Side chains at the interface of a GrpE minibinder

The target is the protein GrpE from Vibrio cholerae serotype O1: MSNEEIKNKDEQLQQDAVETEAEVVGTDADIDWNQAADEIDEKEAKIAQLEAALLVSEERVKEQQDSVLRARAEVENMRRRSEQEVDKARKFALSRFAEELLPVIDNLERAIQAADGEVEAIKPLLEGVELTHKTFVDTIAKFGLKEINPHGEVFNPEFHQAMSIQESAEHEPNTVMFVMQKGYELNGRVLRPAMVMVSK

The starting design is a minibinder of 73 residues: SDEEEFRLEYLLFFGRGAIVLMEQYKESGGDPEILEALLEHVRLGRKVLSAESEEEAEAAFAEQKAHYARVAQ

This is the structural model for those sequences.
């Protein structure tokens, strides 16, 4: 039935008009073997059609499943990139904040040093500024912004910048004798080196 | 002097405001809006320090106070 190579002889059983010799034809007409074969052929063709449609549907389902998996992977990759971009932006903004903050810290320290603490009008204000400076330094340290204040340490060009070199009987060569301006590091990265005087 | 008092008052306001915003940023788990407020607070604070006249410094300080009032809790 599915095999279209079926023999011509089956067809020849058929159509002899003499064979319609009615009597046998009457019985054979009631049981139409050609019609029964045609009905079987139609069912087999339909089964084949449904099987082909099922394979197409199964392949479509498989392709849709693969598409979903690829889409999920793409979403995860985009989510990961977005998180990395956000983290990078936060780190850049924190670094910028820290770098821009340094001149203000310097001004706080200079104002404390320059103020005449014996003037009663400014004395309470100066004490407030001193406390605020201490709290401020402690607070930025919690963010990983740490001062570089290497008084008495060996000069280290990664963290220090020599502004002056002087002979000293009290210090071994290559020692920081005086810190002219504190440096700062953020989580191990130097934002500004300490400005120092070094012995020779 | 009146100039020295202004400078000390400015530095006190700046320092206290920065501490508050930094602590809010930490408590928020790194809310980027708070960080932007902190950056603006610092920018305005530096604007006061770099002012070339008393009038310019006072204007920048007023701007900083207004900004802080908007962004601080």
């Amino acid at each position: 039935m599915s095999n279209e190579e079926i023999k011509n002889k089956d067809e020849q059983l058929q159509q002899d008009a003499v064979e319609t010799e009615a009597e046998v034809v009457g019985t054979d007409a009631d049981i139409d073997w050609n019609q029964a074969a045609d009905e079987i052929d139609e069912k087999e063709a339909k089964i084949a059609q449904l099987e082909a449609a099922l394979l197409v549907s199964e392949e479509r389902v498989k392709e849709q499943q693969d598409s979903v998996l690829r889409a999920r992977a793409e979403v995860e990759n985009m989510r990961r990139r977005s998180e990395q971009e956000v983290d990078k932006a936060r780190k850049f903004a924190l670094s910028r904040f820290a770098e821009e903050l340094l001149p203000v810290i310097d001004n706080l320290e200079r104002a404390i040093q320059a103020a005449d603490g014996e003037v009663e009008a400014i004395k309470p204000l100066l004490e407030g500024v001193e406390l605020t400076h201490k709290t401020f330094v402690d607070t930025i340290a919690k963010f990983g912004l740490k001062e570089i204040n290497p008084h008495g340490e060996v000069f280290n060009p990664e963290f220090h910048q020599a502004m002056s070199i002087q002979e000293s009987a009290e210090h071994e060569p290559n020692t920081v004798m005086f810190v002219m301006q504190k440096g700062y590091e953020l989580n191990g990265r130097v934002l500004r080196p300490a400005m120092v005087m070094v012995s020779k | 002097s009146d100039e020295e008092e202004f400078r000390l008052e400015y530095l006190l306001f700046f320092g206290r405001g920065a501490i508050v915003l930094m602590e809010q940023y930490k408590e928020s788990g790194g809310d980027p809006e708070i960080l932007e407020a902190l950056l603006e607070h610092v920018r305005l604070g530096r604007k006061v320090l770099s002012a070339e006249s008393e009038e310019e410094a006072e204007a920048a300080f007023a701007e900083q106070k207004a900004h802080y009032a908007r962004v601080a809790q």

The site is mostly helical. GrpE offers a hydrophobic strip that includes Phe97, Val104, Leu108, Ile122, Val129, Phe136 and Phe143, alongside polar Glu100, Asn107 and Thr132. The binder meets it with two helices. Below, residues numbered up to 73 are the binder's, and higher numbers are GrpE's. All structures and outcomes here come from computation, not from experiment.

Q: Take methionine in place of Glu4 and threonine in place of Gly30. Which word fits the predicted binding, stronger or weaker?

A: Neither; it about equals the start. Position 4, on the first helix, only grazes GrpE around Ala114 and Ile122 with either side chain. Thr30, in a loop, settles against Arg90, to no evident benefit.

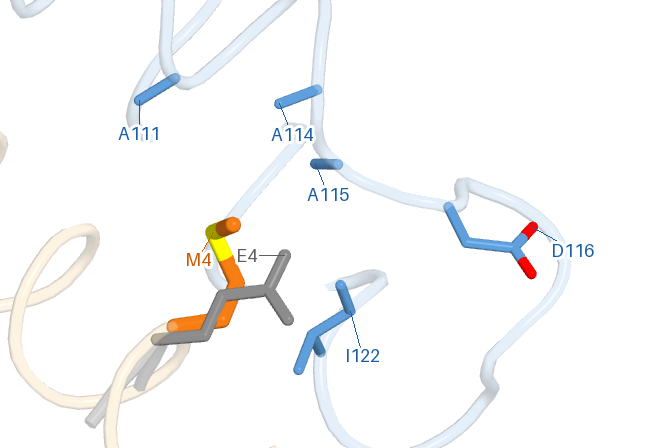
Methionine in place of Glu4 near GrpE's Ala114 and Ile122, with the old side chain gray, the new one orange and target residues blue. Each close-up shows one of several predicted models, with close polar atoms joined by dashes; the description keeps to bonds found in a majority of the models.

Q: If the binder carries serine in place of Arg7, valine in place of Leu11 and aspartate in place of Leu39, does predicted binding get stronger?

A: No, it weakens. Originally Arg7 hydrogen-bonds to Asn107, Leu11 lies against Asn107 and Leu108, and Leu39 meets Phe97. The new pose is uncertain, but a charge beside that aromatic ring is a plausible cost.

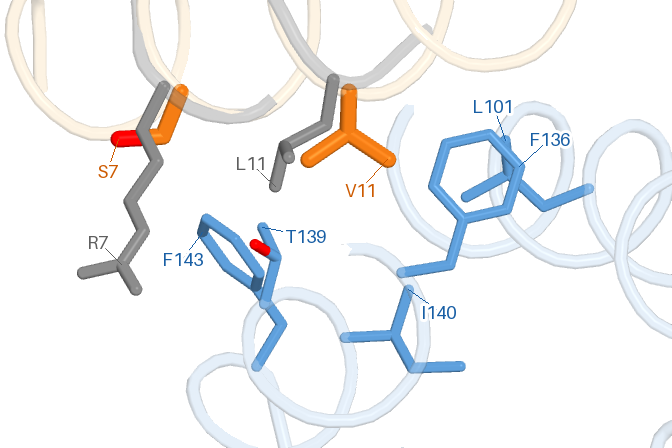
Valine in place of Leu11 and serine in place of Arg7, with the old binder overlaid on the new pose and GrpE's Phe136 and Phe143 drawn.

Q: Can I order leucine in place of Glu23 and glutamine in place of Leu35 without losing binding?

A: No, binding is predicted to drop. Glu23 starts out skimming Thr139, and Leu35, on the second helix, rests on Ala93. This design cannot be placed reliably, so the cause stays open.

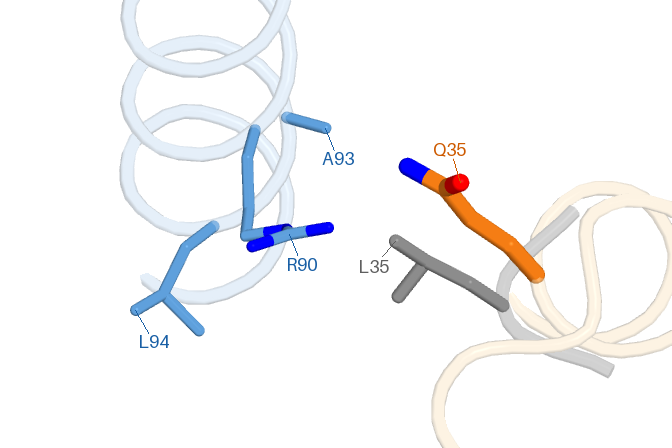
Glutamine in place of Leu35, with GrpE's Arg90, Ala93 and Leu94.

Q: Stronger or weaker, with methionine in place of Glu4, arginine in place of Glu9 and phenylalanine in place of Leu39?

A: Probably weaker, by the prediction. Neither glutamate has much hold on GrpE, whereas Leu39 sits against Phe97. A bulkier ring may fit poorly there, though the new contacts are unknown.

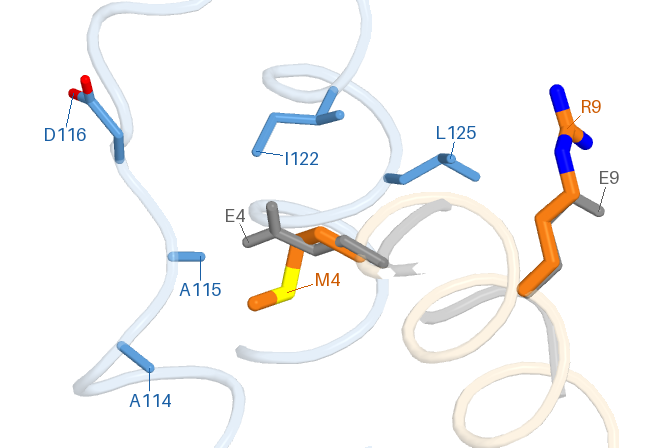
Methionine in place of Glu4 and arginine in place of Glu9, with GrpE's Ala115, Ile122 and Leu125.

Q: With alanine in place of both Glu4 and Glu5, and phenylalanine in place of Leu39, does predicted binding strengthen?

A: No, it probably weakens. Glu5 gives up the side chain that touches Ile122, and no dependable pose emerges. Phe39 recurs from the previous design, which makes it a suspect without isolating it.

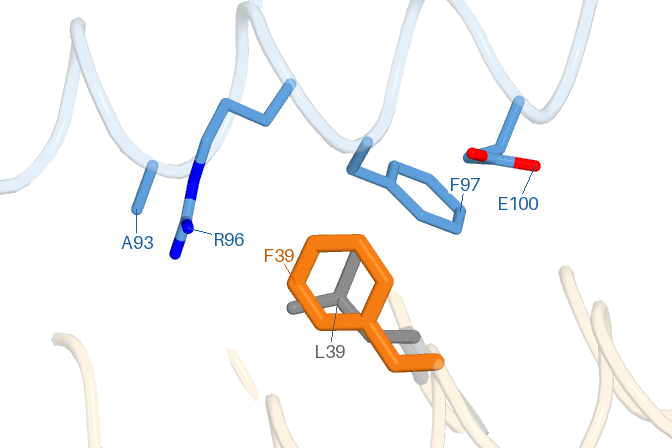
Phenylalanine in place of Leu39, with GrpE's Arg96, Phe97 and Glu100.

Q: Is it safe to order glutamine in place of Leu35, glutamate in place of Arg46 and alanine in place of Leu49?

A: Yes, predicted binding holds steady. Gln35 shifts from Ala93 to Phe97, and Ala49 loses most of leucine's contact with Val104 and Asn107. Glu46 leaves Glu100 for Pro103 and a hydrogen bond to Asn107, which may compensate.

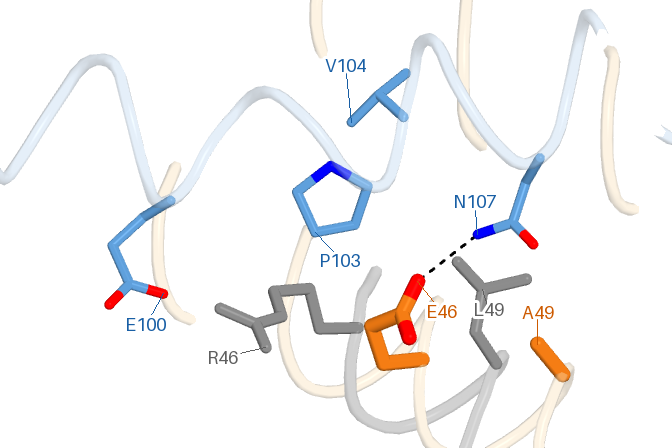
Glutamate in place of Arg46 and alanine in place of Leu49, with GrpE's Glu100, Pro103 and Asn107.

Q: Which way does predicted binding move with leucine in place of Glu4, isoleucine in place of Leu11 and serine in place of Glu23?

A: It gets weaker. Of the original three, only Leu11 sits firmly on GrpE, at Asn107 and Leu108. Isoleucine, like valine, branches near the backbone and may suit this helical position poorly, but the pose is too doubtful to tell.

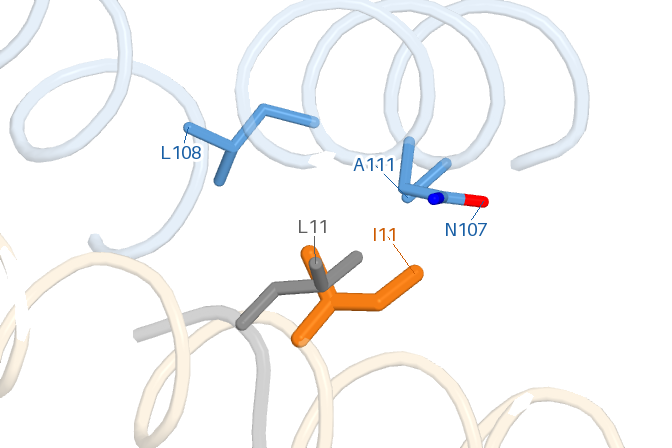
Isoleucine in place of Leu11, with GrpE's Asn107, Leu108 and Ala111.

Q: If the binder has serine in place of Phe6 and alanine in place of Leu49, is it expected to bind more strongly?

A: No, about the same. Phe6 has no lasting contact to lose. The new geometry is unsettled, but Leu49's contact with Val104 and Asn107 again seems dispensable.

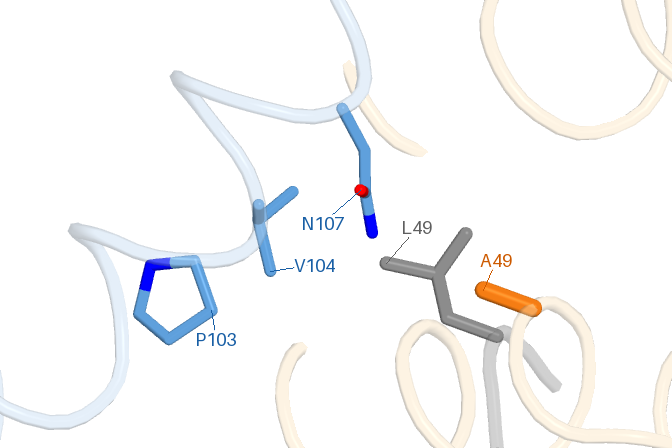
Alanine in place of Leu49, with GrpE's Pro103, Val104 and Asn107.

Q: Can I order alanine in place of Gly15, phenylalanine in place of Lys26 and isoleucine in place of Val42 without worry?

A: Yes, predicted binding improves greatly, and this replaces the start as the best design so far. Ala15 presses on Phe136, which glycine hardly reaches. Phe26 lies against Arg90 and Phe143, where lysine only brushes Lys142 and Phe143. Ile42 keeps Glu100 and Leu101 but leaves Phe97. Fuller hydrophobic packing likely helps, though the three mutations share the credit.

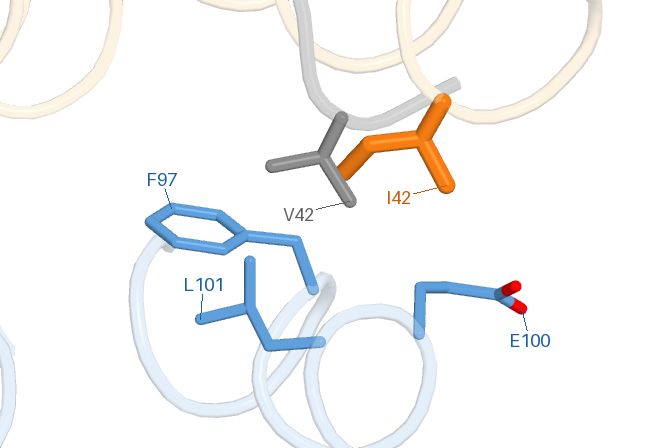
Isoleucine in place of Val42, with GrpE's Phe97, Glu100 and Leu101.

Q: Building on that, is predicted binding stronger or weaker with glycine in place of Ala15 and glutamate in place of Arg46?

A: Neither; about equal. Glycine loosens the contact with Phe136, and position 46 stays at the fringe of Glu100. This suggests the preceding gain owes more to Phe26 or Ile42 than to Ala15.

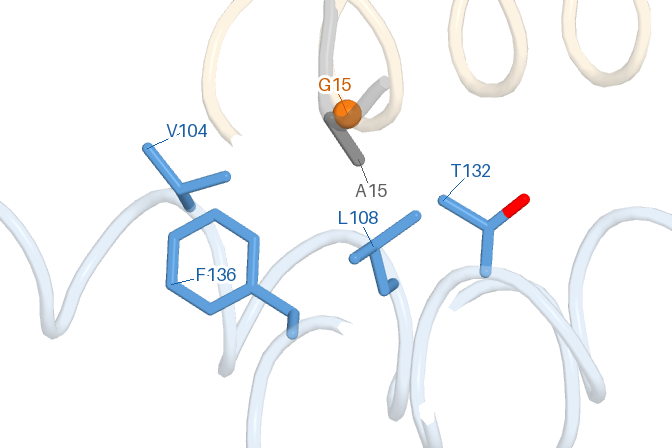
Glycine in place of Ala15, with GrpE's Thr132 and Phe136.

Q: Would isoleucine in place of both Glu9 and Phe26 strengthen predicted binding?

A: No, it weakens sharply. Glu9 has no steady partner, while Phe26 covers Arg90 and Phe143. Losing that broad ring is the likelier cause, although there is no trustworthy pose to confirm it.

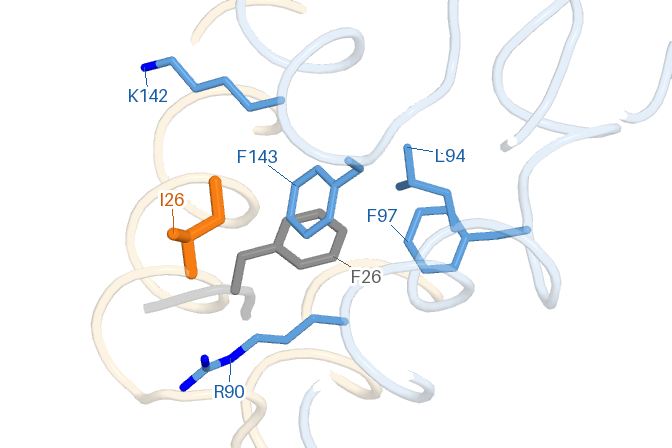
Isoleucine in place of Phe26, with GrpE's Arg90, Leu94 and Phe143.

Q: Can I order asparagine in place of Leu12, arginine in place of Ile42 and histidine in place of Arg46 and keep binding?

A: No, a large drop is predicted. Asn12 hydrogen-bonds to Thr132 but gives up Val129. Arg42 forms a salt bridge with Glu100 but gives up Leu101, and His46 loses even a faint touch on Glu100. Apparently the new polar bonds do not repay the lost hydrophobic packing.

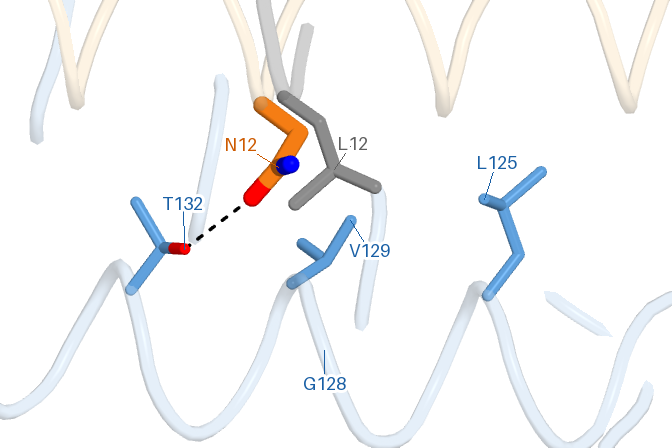
Asparagine in place of Leu12, with GrpE's Val129 and Thr132.

Q: Pick the word for tryptophan in place of Phe14 with phenylalanine in place of Leu35: stronger or weaker?

A: Slightly stronger in the prediction, so both mutations join the best design so far. Trp14 keeps Val104 and extends to Pro103 and Asn107, while Phe35 keeps leucine's partners, Ala93 and Phe97. The larger side chains may simply cover more surface.

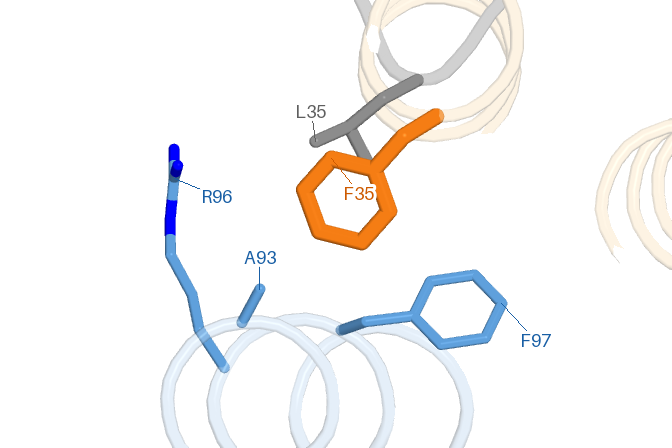
Phenylalanine in place of Leu35, with GrpE's Ala93, Arg96 and Phe97.

Q: If the binder carries arginine in place of Glu9, serine in place of Ala18 and glutamate in place of Arg46, does predicted binding rise?

A: No, it stays about level. Positions 9 and 18 touch Leu125 and Phe136, respectively, before and after. Arg46's salt bridge with Glu100 gives way to neighbouring negative charges, so that pairing seems to matter little.

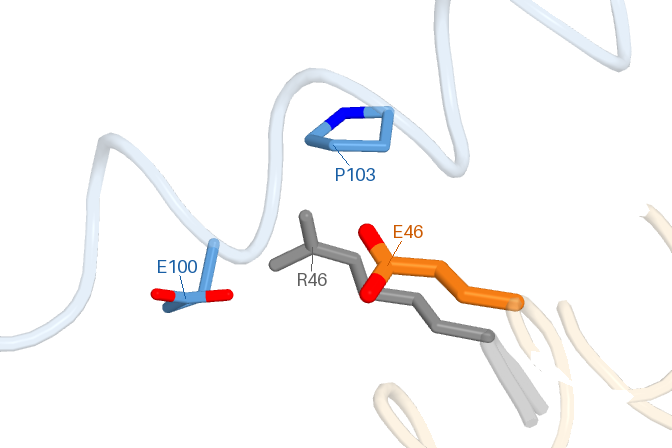
Glutamate in place of Arg46, with GrpE's Glu100 and Pro103.

Q: Can I safely order methionine in place of Glu5 and valine in place of Leu12?

A: Yes, binding is expected to hold. Met5 adds Ala121 to the existing contact with Leu125. Val12 loses Gly128 but, unlike asparagine, stays on Val129, which may be what this position needs.

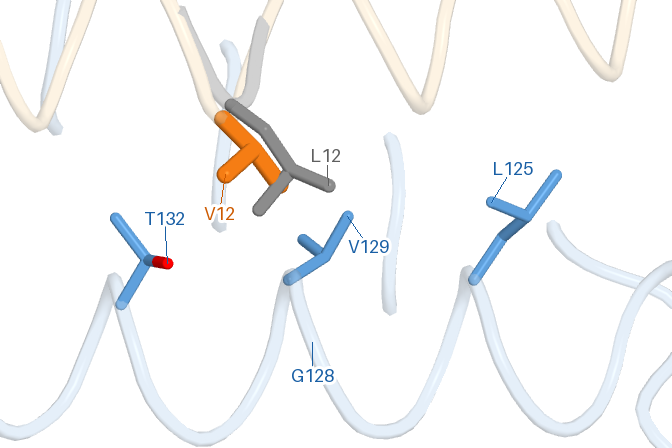
Valine in place of Leu12, with GrpE's Gly128 and Val129.

Q: Stronger or weaker, given alanine in place of Leu11, glutamine in place of Arg16 and serine in place of Ala18?

A: Stronger, as modelled, and all three are carried forward. Position 11 trades Asn107 for Leu108. Gln16 keeps the hydrogen bond to Thr132 and also nestles against it, and Ser18 stays on Phe136. The binder's Leu8 gains Ala111 and Ala115, so perhaps a small residue at 11 lets the helix seat more closely.

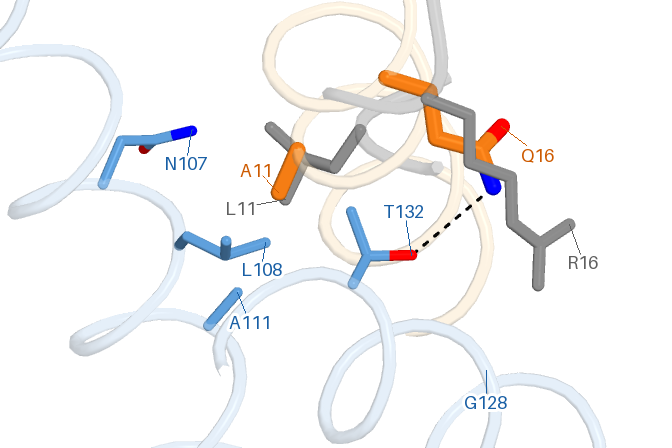
Alanine in place of Leu11 and glutamine in place of Arg16, with GrpE's Asn107, Leu108 and Thr132.

Q: Would tryptophan in place of Leu8 and isoleucine in place of Met22 make predicted binding stronger?

A: No, much weaker. Trp8 reaches Leu126 but loses Ala111 and Val129, and Glu4's hydrogen bond to the Asp116 backbone disappears. Ile22 exchanges Phe97 and Ile140 for Leu101 and Phe143. Both positions remain hydrophobic, so shape is the likely trouble, at either or both.

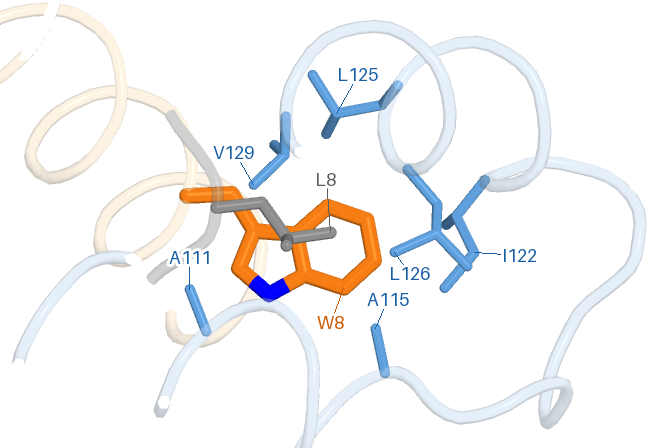
Tryptophan in place of Leu8, with GrpE's Ala111, Leu126 and Val129.

Q: Can I order leucine in place of Glu4, tryptophan in place of Phe26 and methionine in place of Phe35 without a loss?

A: Yes, predicted binding is about unchanged. Leu4 swaps the bond to Asp116 for packing around Ala114 and Ala115. Trp26 keeps Phe143, leaves Leu94 and Phe97, and makes a backbone hydrogen bond with Arg90. Met35 keeps Phe97 but not Arg96. These trades seem to balance, and none is carried forward.

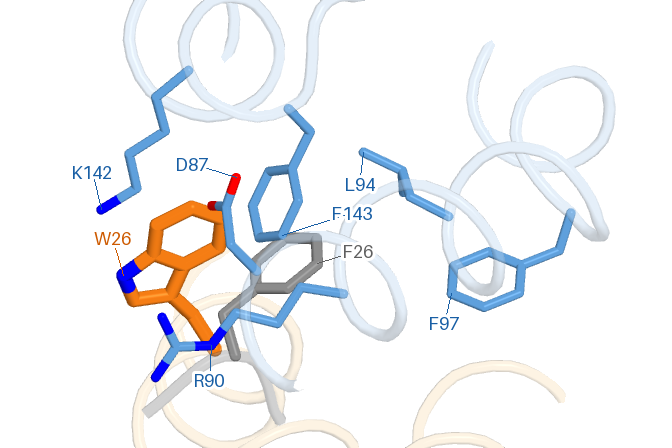
Tryptophan in place of Phe26, with GrpE's Arg90, Phe97 and Phe143.

Q: Is predicted binding stronger or weaker with threonine in place of Ala15, tyrosine in place of Phe35 and lysine in place of Ile42?

A: Far weaker. In the best design so far, Ala15 tucks against Leu108 and Phe136, Phe35 against Arg96 and Phe97, and Ile42 against Glu100 and Val104. Crowding at 15 or a buried charge at 42 could be responsible, but the new placement is unreliable.

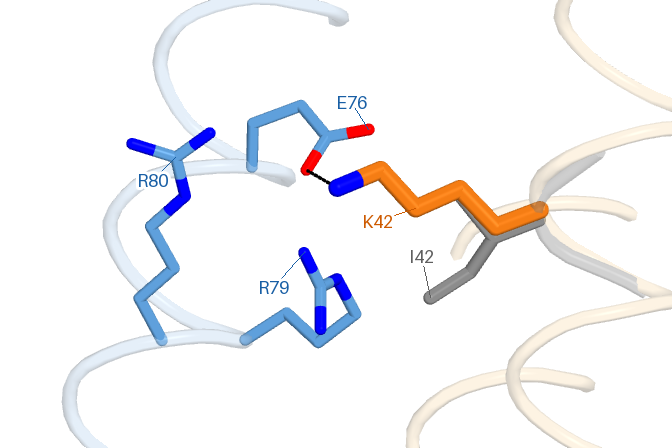
Lysine in place of Ile42, with the old binder overlaid on the new pose and GrpE's Glu76, Arg79 and Arg80 drawn.

The best design overall carries Ala11, Trp14, Ala15, Gln16, Ser18, Phe26, Phe35 and Ile42. Its interface is modelled with confidence, and it is predicted to bind far better than the start.

Its sequence is: SDEEEFRLEYALFWAQGSIVLMEQYFESGGDPEIFEALLEHIRLGRKVLSAESEEEAEAAFAEQKAHYARVAQ

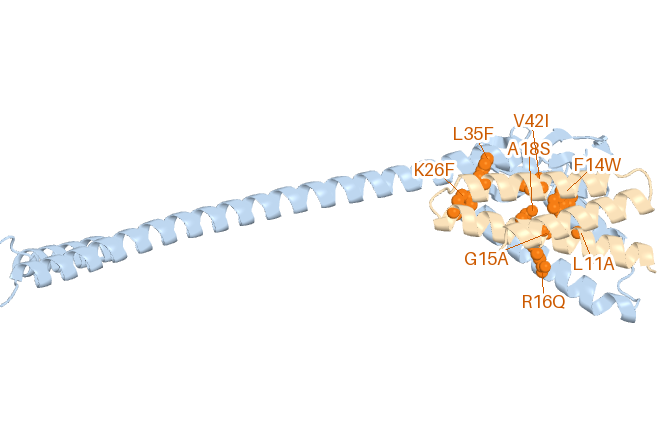
The whole final complex, with GrpE pale blue, the binder pale orange and the side chains that differ from the start as orange spheres.

So what does GrpE want from a binder? The predictions favor a first helix fitted closely to the hydrophobic strip. That means leucine at 8 among Ala111, Ile122 and Val129, leucine or valine at 12, and small residues at 11 and 15 facing Leu108. Trp14 spreads over Val104, Gln16 hydrogen-bonds to Thr132, and Ile19, never varied, rests on Phe136. Farther along, they favor methionine at 22 and an aromatic ring at 26 against Phe143. The second helix adds hydrophobic side chains at 35 and 38 on Phe97, and at 42 beside Val104, while positions 46 and 49 appear forgiving.

The predictions disfavor designs with valine or isoleucine at 11, a replacement for Leu39, isoleucine at 26, or a positive charge at 42. The same goes for those with asparagine at 12, or tryptophan at 8 together with isoleucine at 22. Each of these mutations comes with others, so the individual blame is inferred, but the pattern favors snug hydrophobic packing over added salt bridges.